# Fitting a minibinder to nascent polypeptide-associated complex protein

The starting design is an 80-residue minibinder that lays a strand and a helix against its target, the nascent polypeptide-associated complex protein from Thermoproteota. All structures and binding outcomes here are computed, not measured.

Target sequence: MLRFNPNELKKQLKRLGLKNVDIETLEAEEIVIRKREGRELVLITPQALVVKMPGGALMLQAFAQQVEEREAGLETVGAEVSEEDVRLVAEQTGVSLEEARKALEEAEGDIAAAIMLIEERKRAGEGR

Starting binder sequence: DSEEEEERIRREIEEEMREYEEIVERIRRVAREQNGNGENPLYVFVVFLGDPDDLRELLELLRIMVITARMMLEQLKRSN

Predicted structure:
Amino acid sequence: MLRFNPNELKKQLKRLGLKNVDIETLEAEEIVIRKREGRELVLITPQALVVKMPGGALMLQAFAQQVEEREAGLETVGAEVSEEDVRLVAEQTGVSLEEARKALEEAEGDIAAAIMLIEERKRAGEGR
Amino acid sequence: DSEEEEERIRREIEEEMREYEEIVERIRRVAREQNGNGENPLYVFVVFLGDPDDLRELLELLRIMVITARMMLEQLKRSN
Repeated sequence: MLRFNPNELKKQLKRLGLKNVDIETLEAEEIVIRKREGRELVLITPQALVVKMPGGALMLQAFAQQVEEREAGLETVGAEVSEEDVRLVAEQTGVSLEEARKALEEAEGDIAAAIMLIEERKRAGEGR
Repeated sequence: DSEEEEERIRREIEEEMREYEEIVERIRRVAREQNGNGENPLYVFVVFLGDPDDLRELLELLRIMVITARMMLEQLKRSN
């Protein structure tokens, strides 16, 4: 099985004088590339790493022996709710990201309505 | 001085890109030979998010890219 050896990589980089490089192996079951036509290219059990340079440049490199192409998943989760809005609702209400997402979906993406829903649940003793 | 250094860096970038292409070609060839009729090739994917005007940083990224590809080639050769 192909696997990156992080200690060997670090040794090679030091020999070239590349000391200020942040390298992390990416433990992923899949890497998914969602195409505009709605199909997905999926790298299965890839060997991947992310390199971050001090200047802000970033490189993702991945190797995979198995790649599949599939329809974009029917496992879409509810309404089109942005992750920014989910985080905002969670921060404002103190609930988990999952609870914030559900409230936003019930509120059809309305942040103020989602917050009010969560606050009503707290008064009703929803914690159980 | 700075013009000479910039020109040197550009030449090194071109050399690293050429070396990378050769390594990737060899990875693909070795993977096909080990899998018989090429049933399980090795797919290589790279994405850069960087400033194209920063040649020194680009060169460092390319060197890392080449090193990791070479490590993968050597590991692939050892598996058979």

The binder's strand, from Y43 to L49, forms backbone hydrogen bonds with the target strand running from L58 to A64. The binder's second helix, from E57 to L76, covers a largely hydrophobic surface formed by the target's strands and its N-terminal loop and helix.

## F48→I/E57→D/L61→Y

Binder F48 rests on target M59. In the helix, E57 touches target M53 and hydrogen-bonds to G55, while binder L61 meets target V51 and M53. Could these substitutions boost predicted binding? No, they likely reduce it greatly.

Y61 gains hydrogen bonds to the backbone of target A57 and L58, but D57 only grazes the target. The bulky tyrosine may displace the helix, though its effect is not isolated.

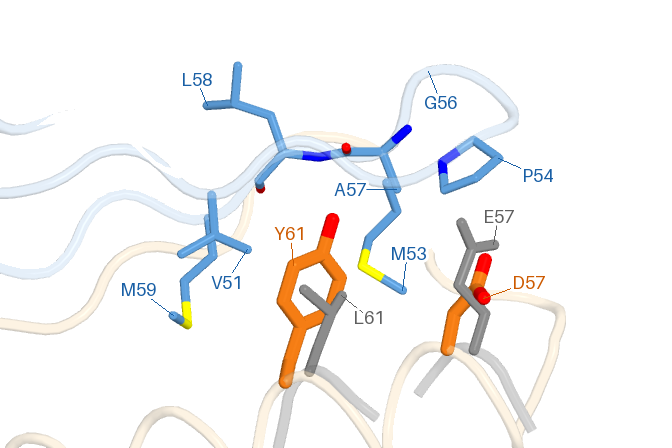
L61→Y and E57→D near target V51, M53, A57, L58 and M59, with old side chains gray, new ones orange and target residues blue. Only one of the repeated predictions is pictured each time, with dashes for its possible hydrogen bonds; the discussion ignores those that don't recur across predictions.

## V47→A/E60→D/M65→F

Strand residue V47 pairs with target L60. On the helix, E60 touches target L18 and M53, and M65 contacts target M59 and Q61. Is this variant predicted to be deleterious to binding? Yes, it is.

A47 and D60 keep their partners, while F65 lies against target Q61 but loses M59 and the hydrogen bond to Q61. A rigid ring may fit less easily than flexible methionine.

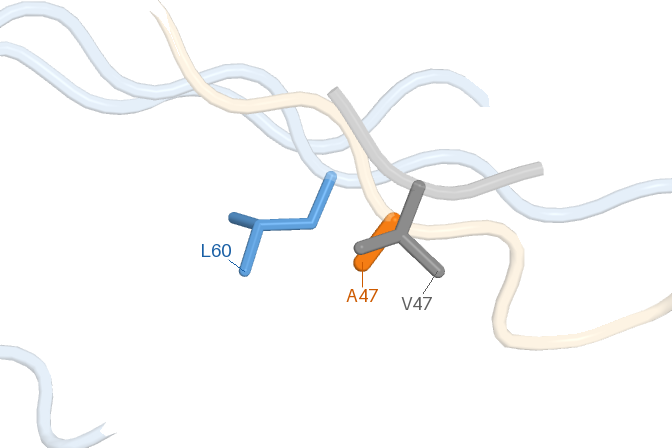
V47→A beside target L60.

## Y43→H/V46→P/F48→M/I67→K

Along the strand, Y43 touches target A64, Q65 and V67, while V46 and F48 share target M59. Helix residue I67 meets target Q12 and L16. Does this variant outperform the running best? No, it is predicted to underperform.

P46 makes only faint contact, H43 loses target Q65, and K67 loses target Q12. Proline generally suits strands poorly, making it one plausible culprit.

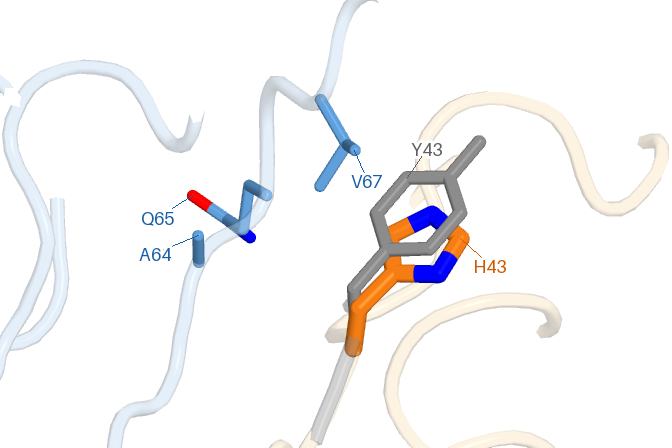
Y43→H beside target A64, Q65 and V67.

## Y43→H/G50→I/T68→I/Q75→M

Y43→H returns in different company. Loop residue G50 skims target A57; helix residue T68 sits among target F4, L9 and L49 and hydrogen-bonds to Q61; binder Q75 contacts target L2 and R3. Is this variant worse at binding? No, it is predicted to be better, and it becomes the running best.

I50 settles on target A57, I68 adds packing against target Q61 and F63, and M75 lies on target R3 and F4. Added nonpolar contact probably outweighs the lost hydrogen bonds, although no single substitution can take the credit.

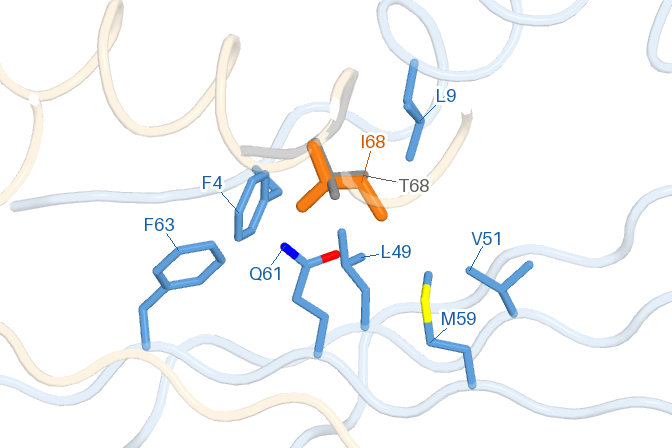
T68→I among target F4, L9, L49, Q61 and F63.

## H43→N

Binder H43 pairs with the backbone of target A64 and touches target V67. Should H43→N be considered a gain-of-binding variant? No, the computed effect is neutral, so histidine stays.

N43 keeps both contacts and adds a hydrogen bond to target A64. This position may rely mainly on its backbone.

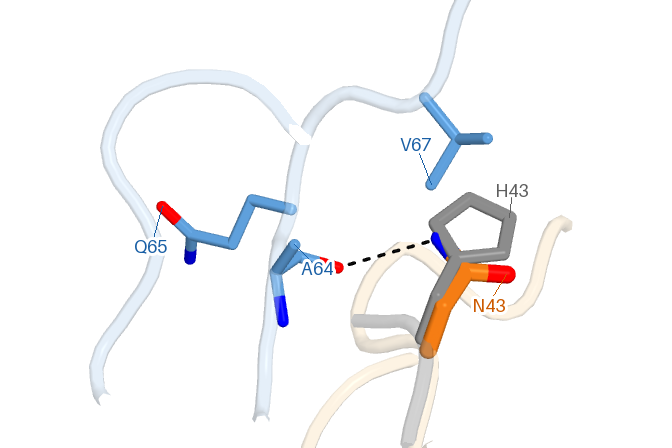
H43→N beside target A64, Q65 and V67.

## L49→I

At the strand's other end, binder L49 pairs with target L58 and leans on it. Judge the L49→I variant: does predicted binding drop? No, it holds steady, and leucine is retained.

Isoleucine preserves the backbone bond and the packing, which suggests that either branching pattern fits.

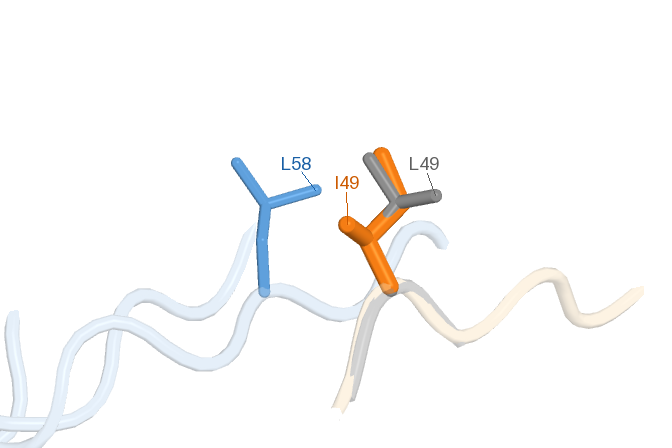
L49→I beside target L58.

## I64→L

Helix residue I64 nestles among target L13, L18, V21 and V51. Could leucine boost affinity for the target? No, it is expected to reduce it.

L64 gains target M53 but loses L13 and V51. Because these side chains are isomers, the pocket appears sensitive to shape.

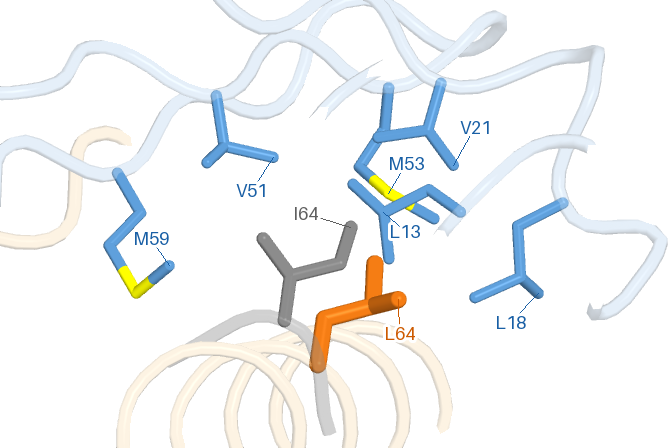
I64→L among target L13, L18, V21, V51 and M53.

## E57→D/L61→V/M65→A

These substitutions all shorten helix side chains. E57 now touches target M53, G55 and A57; L61 spans target V51, M53 and M59; and M65 contacts target M59 and Q61. Is the trimming deleterious? Yes, modelled binding weakens.

D57 hardly reaches the target, V61 retains only target M53, and A65 only target M59. The smaller residues probably leave this surface underfilled.

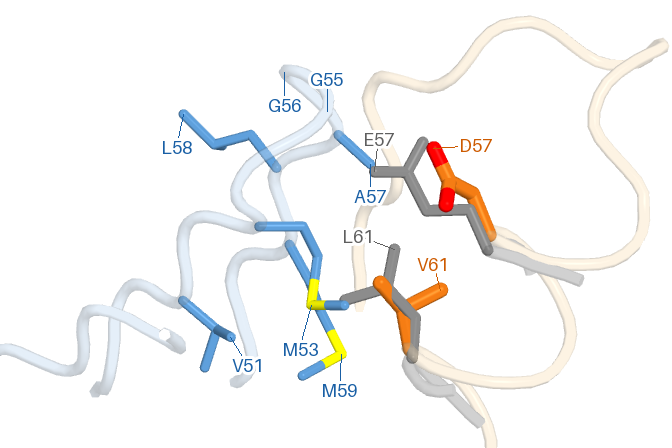
L61→V and E57→D near target V51, M53, G55, A57 and M59.

## M72→I

Farther along the helix, M72 reaches target L2, F4 and F63. Does the M72→I variant outperform the running best at binding? No, it falls short in the prediction.

I72 keeps only target F63. Methionine's length seems necessary to bridge the target's strand and N-terminal loop.

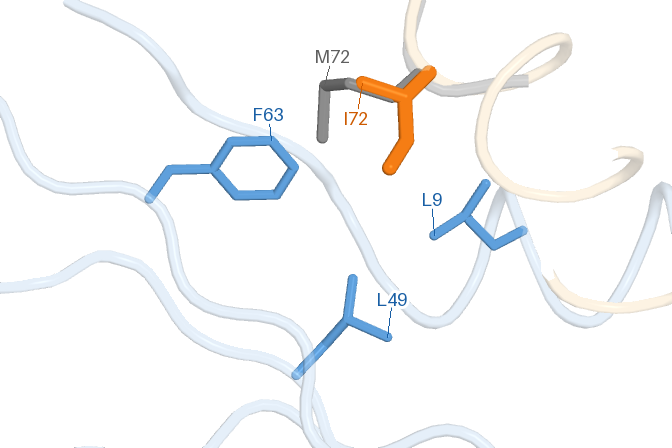
M72→I near target L9, L49 and F63, with the old binder laid onto the new pose.

## P41→K/I50→V/L61→T/A69→K

In the binder's loops, P41 brushes target A64 and Q65, and I50 rests on target A57. On the helix, L61 covers target V51, M53 and M59, while A69 scarcely meets target Q61 and F63. Is this variant worse than the running best? Yes, its predicted binding is far worse.

K69 gains a hydrogen bond to target Q61 and V50 keeps its partner, but T61 loses target V51. A small polar residue on that hydrophobic patch may account for part of the loss.

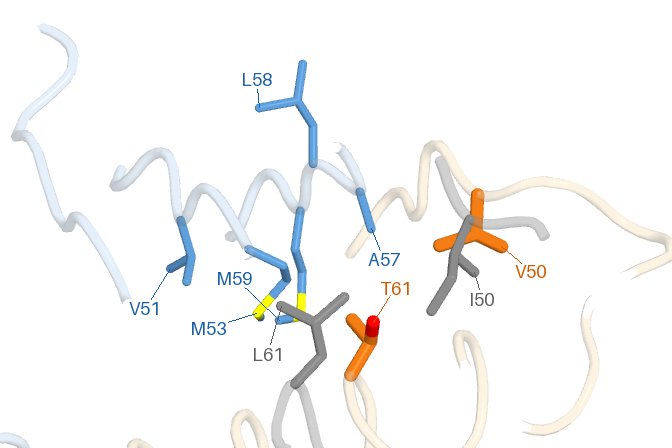
L61→T and I50→V near target V51, M53, A57 and M59.

## P41→S/L42→M/F45→N

Next to the lightly engaged P41, binder L42 touches target F63, A64 and Q65. Strand residue F45 contacts target I33 and L43 and pairs with A62. Should this count as a gain-of-binding variant? No, it is predicted to lose binding heavily.

N45 trades those partners for target F63, and the pairing slips: binder V44 and V46 now bond to target A64 and A62, respectively. Removing a hydrophobic anchor may let the strand shift register.

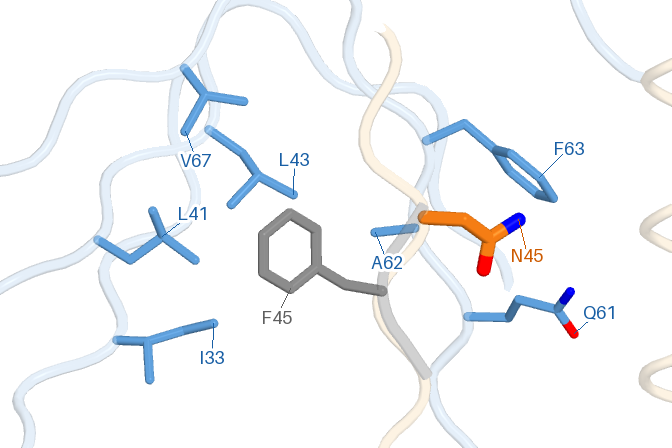
F45→N near target I33, L43, A62 and F63.

## L42→M

Now L42→M comes alone, in the loop facing target F63, A64 and Q65. Judge this variant: does binding drop? No, predicted binding climbs, and M42 joins the running best.

Methionine keeps the same partners, and binder M72 picks up target Q47, but the contacts do not clearly explain the gain. The result suggests that M42 was not by itself behind the previous loss.

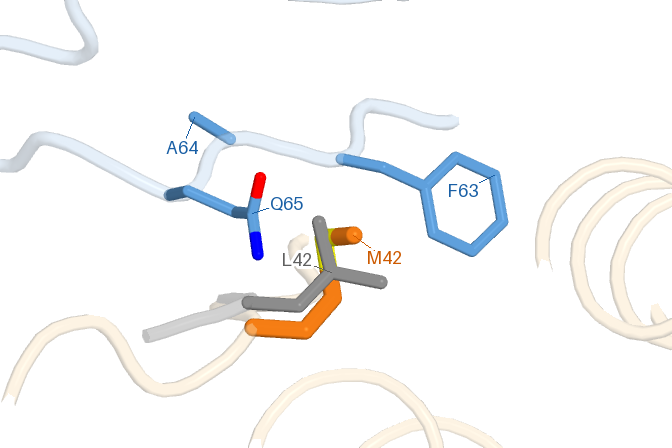
L42→M beside target F63, A64 and Q65.

## M42→F/E60→D/I64→F

Binder M42 lies on target F63, A64 and Q65, E60 touches target L18 and M53, and I64 fills the pocket around target L13, V21 and V51. Could this combination boost affinity? No, it is predicted to lower it.

F42 loses target A64 and D60 loses target L18. F64 stays in the pocket, but nearby binder I68 loses target L9, hinting that the ring nudges the helix.

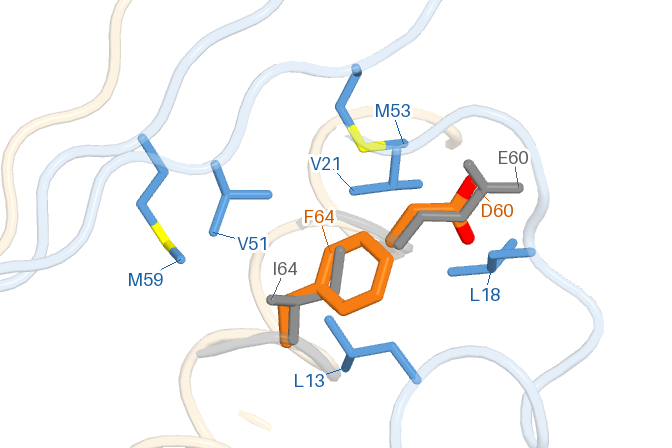
I64→F and E60→D near target L13, L18, V21, V51 and M53.

## F45→I/I67→V/M71→K

On the strand, F45 touches target I33, L41 and L43. On the helix, I67 meets target L9, Q12 and L16, and M71 meets target F4, E8 and L9. Are these substitutions deleterious to binding? No, they are predicted to be advantageous, and all are carried forward.

K71 forms a salt bridge with target E8 while still lying against F4 and L9. I45 keeps target L43 and its backbone pairing, and binder V67 touches target Q12 and L13. The charge pair is a plausible contributor, but no variant tests it alone.

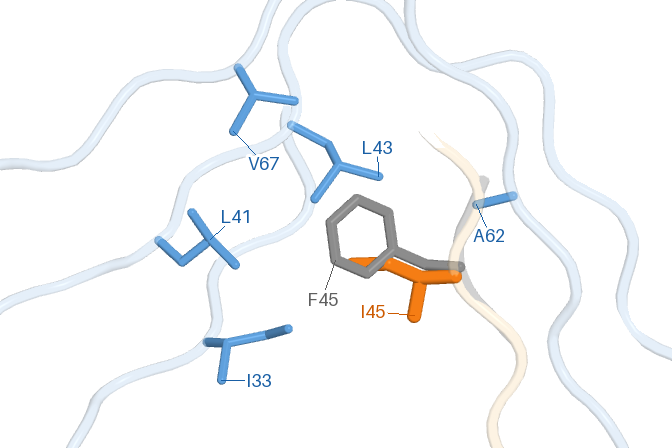
F45→I near target I33, L41, L43 and A62.

## L61→Q

In the new running best, helix residue L61 lies on target M53 and M59. Does the L61→Q variant outperform it? No, it is computed to bind far more weakly.

The glutamine keeps only target M53. Together with the tyrosine, valine and threonine variants, this isolated change suggests a need for a nonpolar side chain of leucine's size.

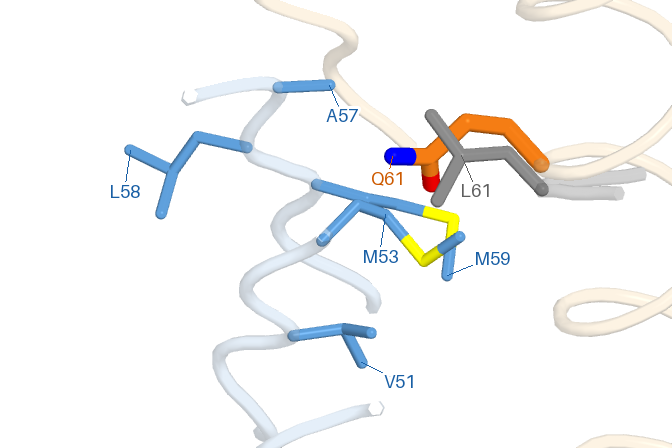
L61→Q near target V51, M53 and M59.

## E57→G

Helix residue E57 now touches only target A57. Is the E57→G variant worse at binding than the running best? No, the predictions are comparable, and glutamate stays.

Glycine makes no lasting target contact, so this side chain appears dispensable here. The earlier losses involving E57→D may therefore owe more to the accompanying substitutions.

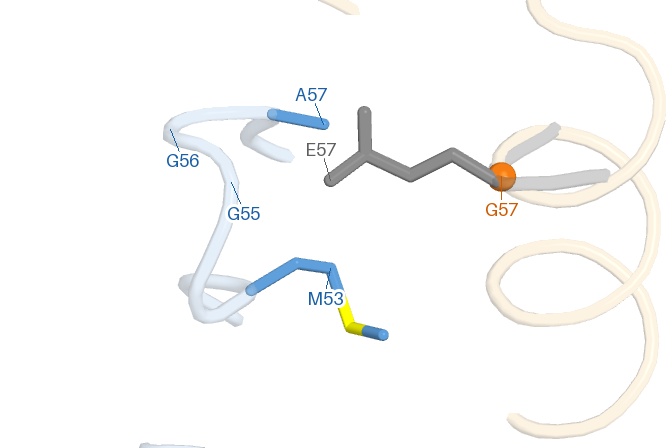
E57→G near target M53, G55, G56 and A57.

## The final design and what the target wants

The best design carries L42→M/Y43→H/F45→I/G50→I/I67→V/T68→I/M71→K/Q75→M. It is predicted to bind far better than the start, with a confidently modelled interface.

Final binder sequence: DSEEEEERIRREIEEEMREYEEIVERIRRVAREQNGNGENPMHVIVVFLIDPDDLRELLELLRIMVVIARKMLEMLKRSN

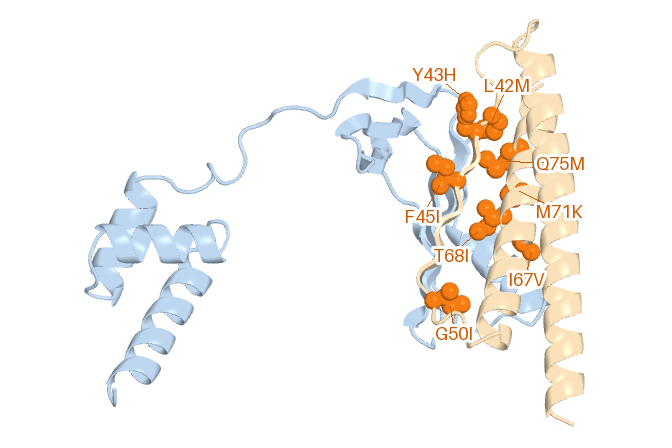
The final complex, with the target pale blue, the binder pale orange and side chains that differ from the start as orange spheres.

The predictions favor a binder strand that pairs through the backbone at positions 43, 45, 47 and 49, with a hydrophobic side chain at 45 and methionine just ahead of the strand at 42. On the helix, they favor closely fitted nonpolar residues: leucine at 61, isoleucine at 64 and a long methionine at 72. Hydrophobic residues at binder positions 50, 68 and 75, and a lysine at 71 facing target E8, are favored as parts of combined changes.

Binder positions 43, 49 and 57 tolerate some variation. The predictions argue against a polar residue at 61, a reshaped side chain at 64 and a shorter one at 72. Less directly, they also disfavor a larger or smaller residue at 61, asparagine at 45 and proline within the pairing strand.